Researcher: An arginine, one of three close together in sequence, marks this site on a blue (type 1) copper domain-containing protein from Acetobacteraceae. The binder is a nanobody, numbered sequentially rather than by an antibody scheme.

Target: MSLPPMRRRELFAGAALTLAVIPAARAATARIVIDDYAFQPMELRIAAGTAVTWENRDSSPHNVVSSATPRVFRSRTMGTGEGFSFTFAEPGTYRYFCSLHPHMQAVVMVT

Starting binder: EVQLVESGGGVVQPGGSLRLSCVASRIPLSGTDLAWYRQTPGNQRDWLATITPDDYTFYADSVKGRFTVSRDNAKNTVYLQMNSLRPEDTALYYCRDEDPGYWGQGTLVTVSS

How do they meet?

Modeller: All structures and outcomes here are computed, not measured, and may be mistaken. The binder's Asp33 in CDR1 hydrogen-bonds to target Thr77, while Phe58 in CDR2 rests against target Pro61, Thr77 and Gly79. In CDR3, Glu98 forms a salt bridge with target Arg74, and Asp99 lies against that arginine. Each binder variant is compared with the template, the best design so far.

Researcher: What does p.Asp33Ser + p.Asp99Glu do?

Modeller: It is predicted to be deleterious. Ser33 is shorter and uncharged, while Glu99 lengthens the acid beside target Arg74. No reliable pose emerges, so the new contacts are unknown.

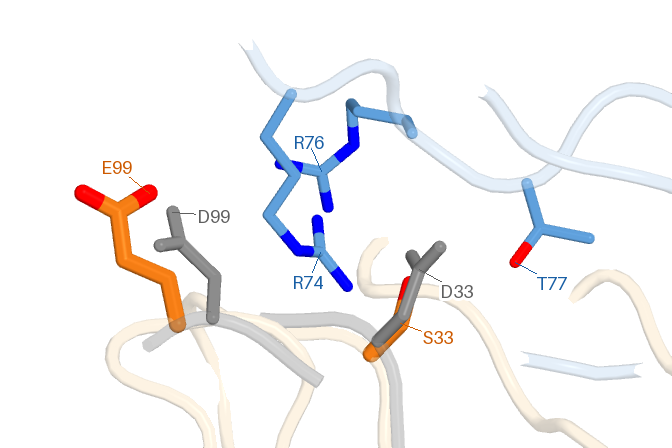
Overlay of p.Asp33Ser + p.Asp99Glu on the template pose, with old side chains gray, new ones orange, and target Arg74, Arg76 and Thr77 blue. Dashes in these pictures mark polar contacts in a single prediction; the text goes by what most predictions agree on, which may be fewer bonds.

Researcher: And p.Asp33Gln + p.Asp99Gln?

Modeller: This pair is also predicted to be deleterious, with an uncertain pose. Removing two negative charges may weaken attraction to the target's arginines.

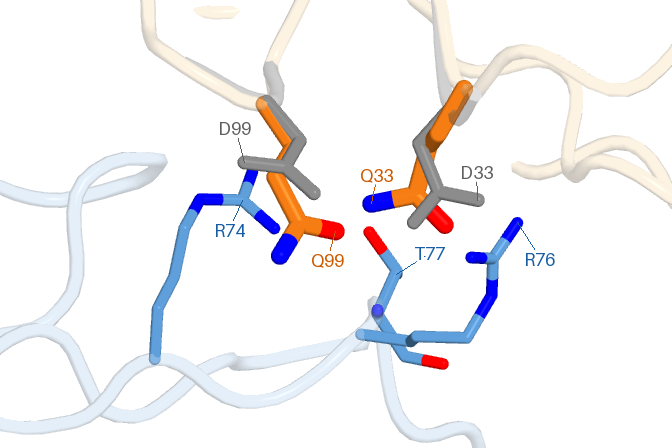
Overlay of p.Asp33Gln + p.Asp99Gln near target Arg74, Arg76 and Thr77.

Researcher: What about p.Thr32Ile + p.Asp33Asn?

Modeller: The predicted effect is deleterious. Binder Thr32 has no steady contact to lose. Asn33 keeps aspartate's shape without its charge, hinting that charge matters, but the pose is unresolved and the isoleucine could be responsible.

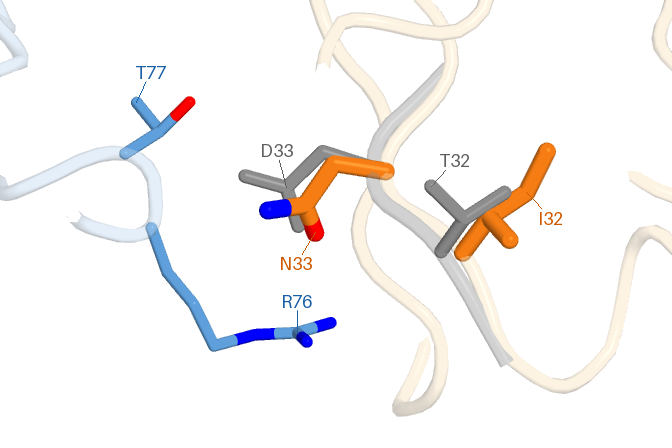
Overlay of p.Thr32Ile + p.Asp33Asn near target Arg76 and Thr77.

Researcher: How does p.Asp99Ile fare?

Modeller: It is predicted to be deleterious. The binder cannot be placed reliably, but a branched hydrocarbon probably suits target Arg74 less well than an acid does.

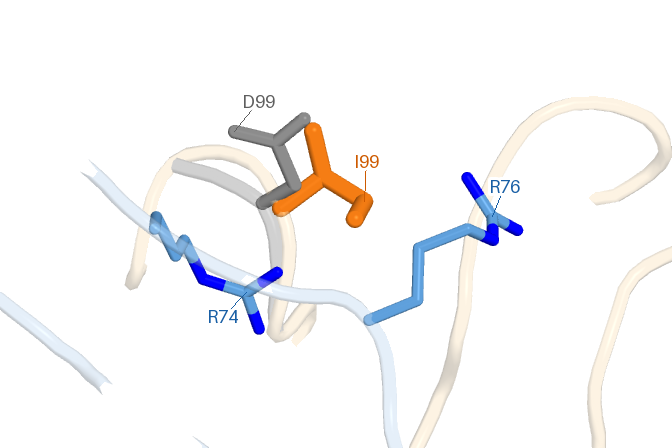
Overlay of p.Asp99Ile near target Arg74 and Arg76.

Researcher: And p.Asp33Ser + p.Phe58Gln?

Modeller: Together they are predicted to be deleterious. Both the acid bonded to target Thr77 and the ring covering target Pro61 disappear, and no clear pose remains. Either loss could matter.

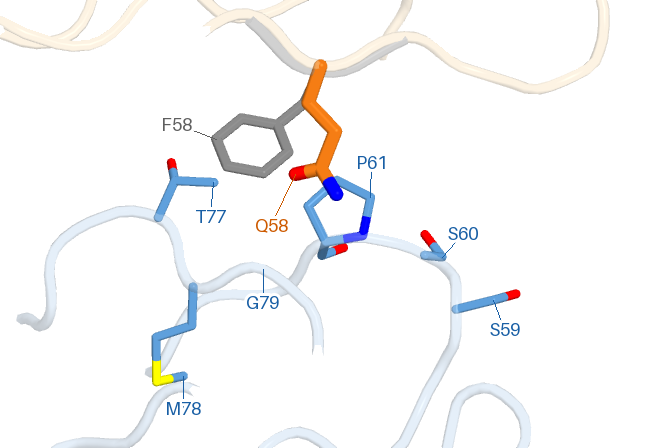
Overlay of p.Phe58Gln near target Pro61, Thr77 and Gly79.

Researcher: What does p.Tyr56Arg do?

Modeller: It is predicted to be strongly beneficial. In CDR2, Tyr56 has no steady contact, whereas Arg56 forms a salt bridge with target Glu82 and a hydrogen bond to the target's Thr77 backbone. These apparently outweigh the like charge of nearby target Arg76.

The pose shifts: binder Asp54 pairs with target Arg76, and binder Tyr37 and Thr50 reach target Leu100. Binder Trp47 leaves that leucine, Phe58 leaves target Gly79, and Asp33 loses its bond to the target backbone. This variant becomes the template.

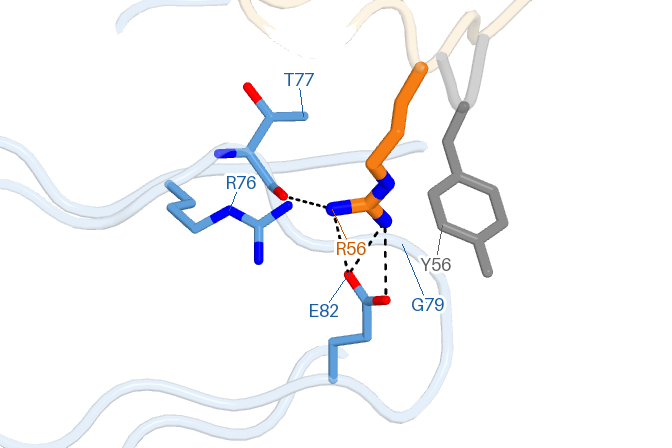
The p.Tyr56Arg substitution beside target Arg76, Thr77 and Glu82.

Researcher: What about p.Thr52Trp?

Modeller: It is predicted to be neutral. Thr52 in CDR2 only grazes target Thr77, while tryptophan lies against both it and target Arg76. Among other exchanges, binder Asp33 gains a salt bridge to target Arg76 but loses its hydrogen bond to target Thr77. Gains and losses seem to cancel, and the template stays.

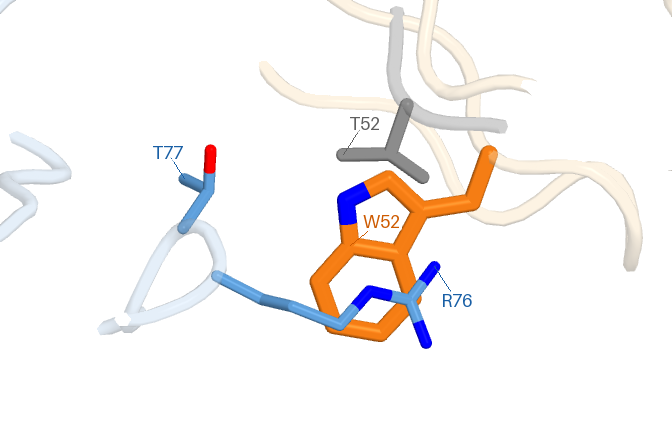
The p.Thr52Trp substitution beside target Arg76 and Thr77.

Researcher: And p.Thr52Ser?

Modeller: This too is predicted to be neutral, and is not kept. Serine gives up the faint contact with target Thr77, while contacts elsewhere reshuffle. Tolerance of both large and small side chains suggests that position 52 contributes little.

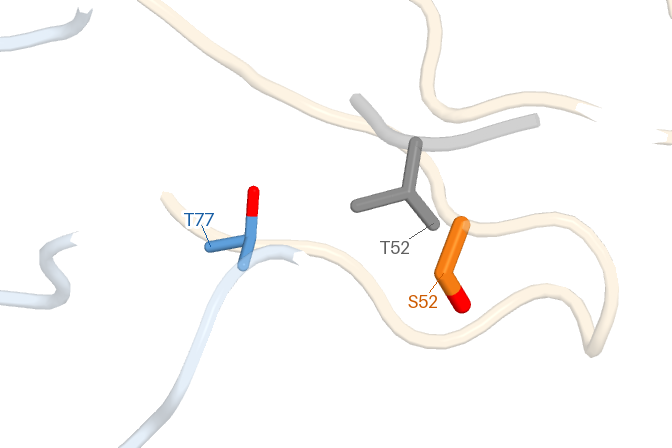
The p.Thr52Ser substitution near target Thr77.

Researcher: How does p.Thr52Tyr + p.Phe58Thr fare?

Modeller: It is predicted to be strongly deleterious, with no dependable pose. Since position 52 accepts tryptophan, losing the Phe58 ring from target Pro61 and Thr77 is the likelier cause, though it is not isolated.

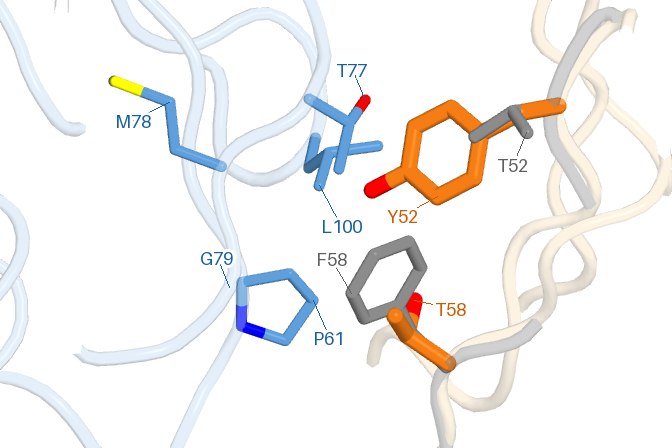
Overlay of p.Thr52Tyr + p.Phe58Thr near target Pro61, Thr77 and Gly79.

Researcher: What of p.Asp54Asn + p.Phe58Arg?

Modeller: A strongly deleterious effect is predicted. The binder loses the acid paired with target Arg76 and trades a packing ring for a positive charge. Both could be costly at an arginine-rich site, but the new contacts are unclear.

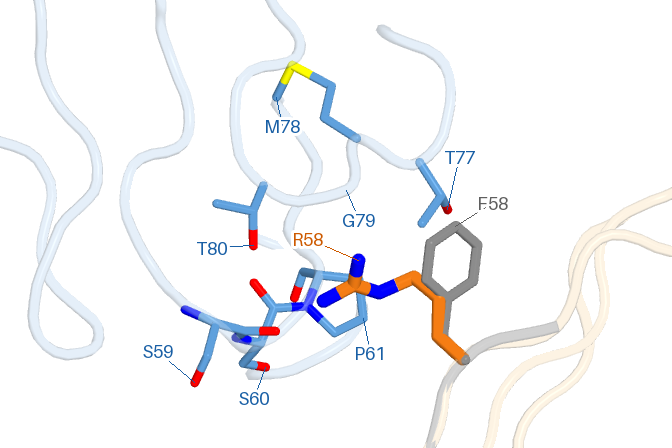
Overlay of p.Phe58Arg near target Pro61, Thr77 and Gly79.

Researcher: And p.Asp54Glu + p.Arg56Leu?

Modeller: That is predicted to be strongly deleterious, and its pose is uncertain. Leucine cannot replace the salt bridge to target Glu82, and the longer acid may fit target Arg76 less well.

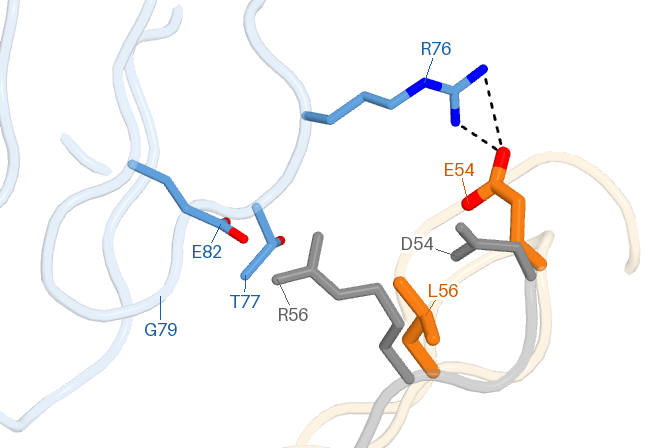
The p.Asp54Glu + p.Arg56Leu pair with target Arg76, Thr77 and Glu82.

Researcher: What does p.Phe58Leu + p.Asp99Ser do?

Modeller: It is predicted to be strongly deleterious. In this template, Asp99 forms salt bridges with target Arg71 and Arg74, which serine cannot do. Leucine is hydrophobic but lacks the flat ring that meets target Pro61. No trustworthy pose emerges, and either change could be responsible.

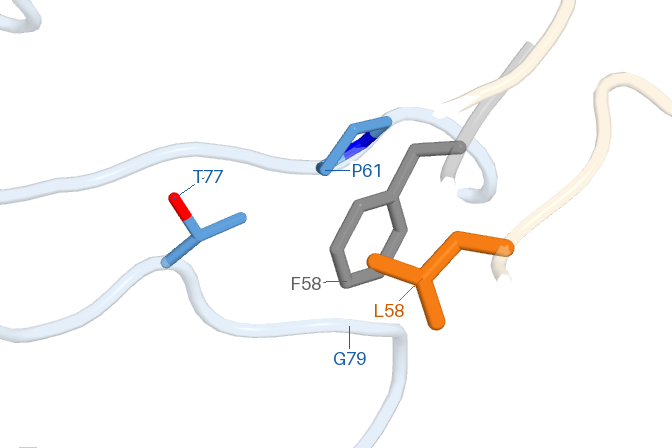
The p.Phe58Leu substitution with target Pro61, Thr77 and Gly79.

Researcher: How about p.Asp33Lys?

Modeller: This single substitution is predicted to be strongly deleterious. A long, positive side chain replaces the acid bonded to target Thr77. Repulsion from target Arg76 is plausible, though the pose is unresolved.

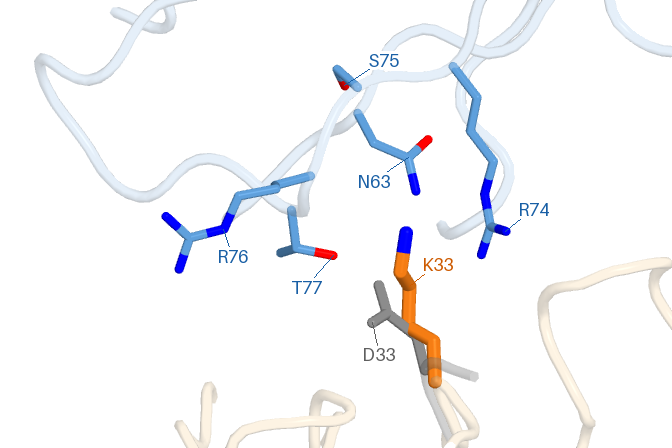
Overlay of p.Asp33Lys near target Arg74, Arg76 and Thr77.

Researcher: And p.Thr50Tyr + p.Arg56Thr?

Modeller: The pair is predicted to be strongly deleterious, without a settled pose. Tyrosine may crowd target Leu100, which Thr50 in CDR2 touches, and Thr56 has no charge to pair with target Glu82.

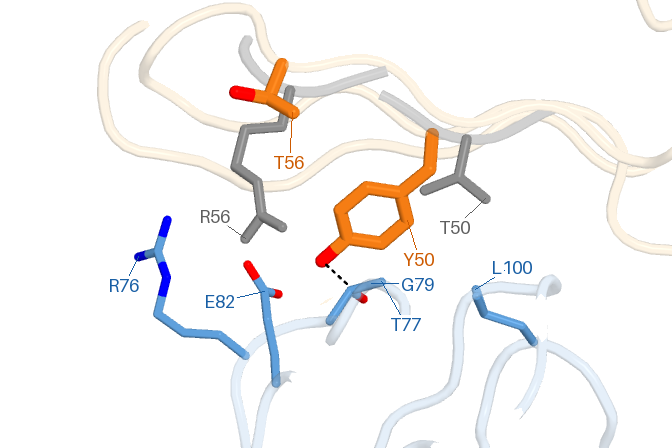
The p.Thr50Tyr + p.Arg56Thr pair with target Thr77, Glu82 and Leu100.

Researcher: What about p.Asp33Asn + p.Asp99Ser?

Modeller: Again the prediction is strongly deleterious, with no reliable placement. The acids facing target Thr77, Arg71 and Arg74 become uncharged, suggesting that polarity alone is insufficient in at least one position.

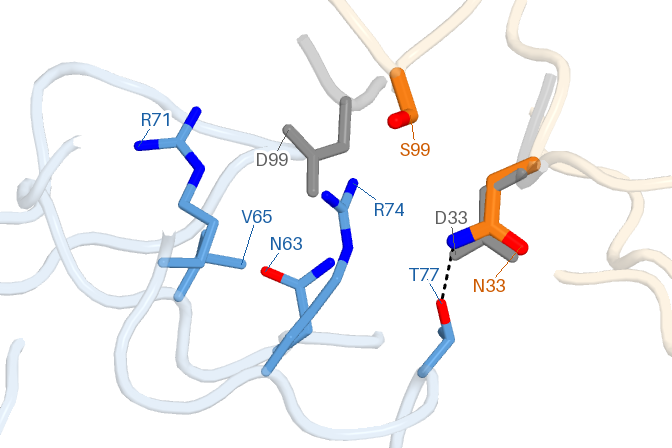
The p.Asp33Asn + p.Asp99Ser pair with target Arg71, Arg74 and Thr77.

Researcher: How does p.Thr52Val + p.Gly101Glu fare?

Modeller: It is predicted to be strongly beneficial. Gly101 in CDR3 has no steady contact, but Glu101 forms salt bridges with target Arg71 and Arg74 and lies against the latter. Val52, like threonine, merely brushes target Thr77, so the acid is the likelier contributor, although neither change appears alone.

The pose shifts, returning binder Asp33 to the target's Thr77 backbone, Trp47 to target Leu100 and Phe58 to target Gly79. Binder Tyr37 and Thr50 release target Leu100, and Asp54 loses its salt bridge. Both substitutions enter the template.

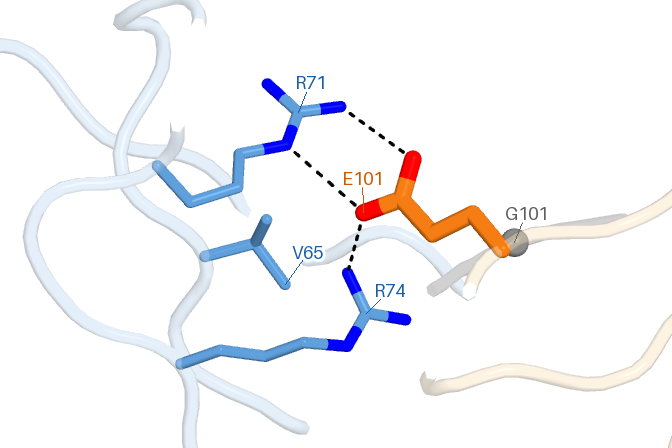
The p.Gly101Glu substitution near target Val65, Arg71 and Arg74, with the old binder laid onto the new pose.

Researcher: And p.Pro28Thr + p.Pro100Leu?

Modeller: This is predicted to be neutral, so the template stays. Neither binder position touches the target steadily, before or after. Binder Asp99 leaves target Arg74 to pair with target Arg76. Target Arg74 also loses its salt bridge with binder Glu98 and its like-charge encounter with binder Arg96, perhaps an even trade.

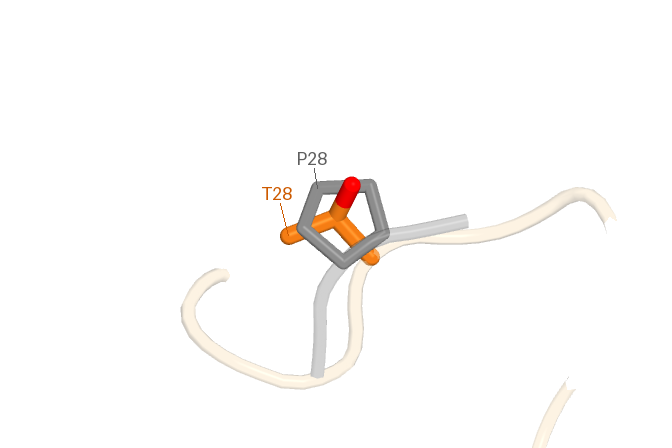
The p.Pro28Thr substitution, with no target residue close enough to draw.

Researcher: What about p.Thr32Ser + p.Pro100Leu?

Modeller: It is predicted to be beneficial, and both substitutions are kept. Ser32 grazes target Arg76 as threonine does, and binder Leu100 makes no steady contact. The CDR3 contacts rearrange just as in the preceding neutral variant, so they do not explain the gain.

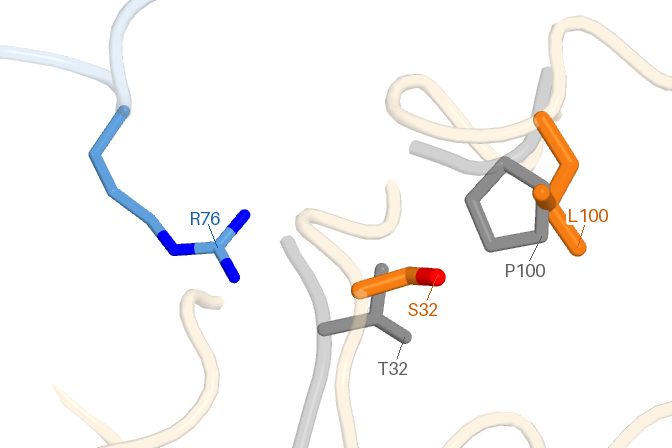
The p.Thr32Ser + p.Pro100Leu pair with target Arg76.

Researcher: And p.Pro53Phe + p.Asp99Lys?

Modeller: That variant is predicted to be strongly deleterious. Phe53 in CDR2 rests on target Arg76 as proline does, but Lys99 exchanges a salt bridge with that arginine for a backbone hydrogen bond to target Arg74. Binder Asp33 and Glu98 each lose a hydrogen bond too. Charge reversal is the likely cause, though the bulky ring may contribute.

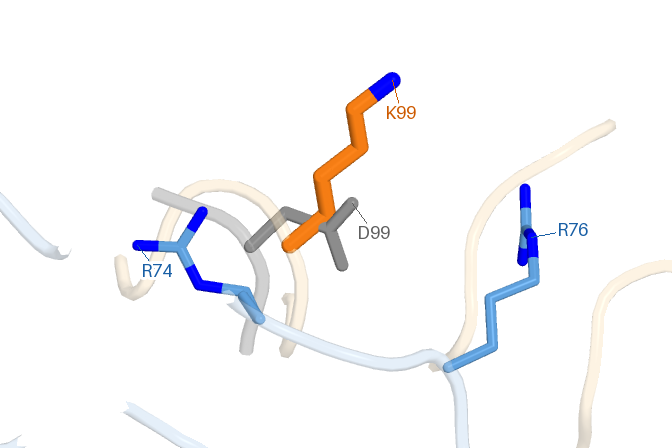
The p.Asp99Lys substitution beside target Arg74 and Arg76.

Researcher: Which design is best overall?

Modeller: It carries p.Thr32Ser + p.Thr52Val + p.Tyr56Arg + p.Pro100Leu + p.Gly101Glu. Together these are predicted to be strongly beneficial relative to the start, and the interface is modelled with confidence.

Final binder: EVQLVESGGGVVQPGGSLRLSCVASRIPLSGSDLAWYRQTPGNQRDWLATIVPDDRTFYADSVKGRFTVSRDNAKNTVYLQMNSLRPEDTALYYCRDEDLEYWGQGTLVTVSS

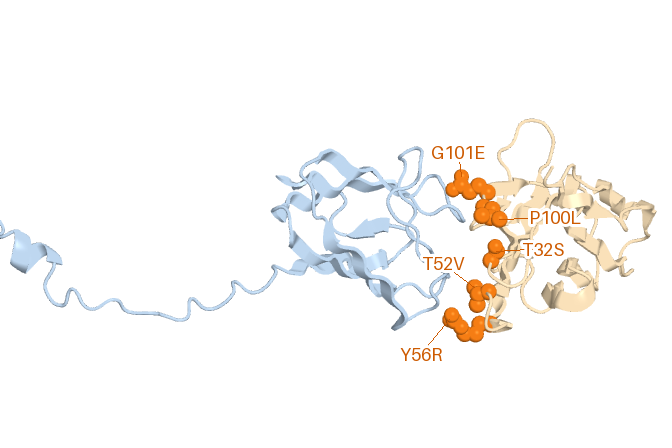
The final complex, with the target pale blue, the binder pale orange and side chains that differ from the start as orange spheres.

Researcher: What does this target want from a binder?

Modeller: The predictions favor acids facing its arginines: binder Glu101 against target Arg71 and Arg74, and binder Asp33 and Asp99 against target Arg76, with Asp33 also hydrogen-bonding to target Thr77. Binder position 56 favors arginine, which reaches target Glu82.

Aromatic rings supply the modelled packing, with binder Phe58 over target Pro61, Thr77 and Gly79, and framework Trp47 on target Pro61 and Leu100. Binder Tyr37 and Glu98 hydrogen-bond to target Ser99, although, like Trp47, they are never varied. Position 52 is permissive.

The predictions argue against removing or reversing the charge at binder positions 33 and 99 and, on the evidence of paired substitutions, against replacing Arg56 or Phe58.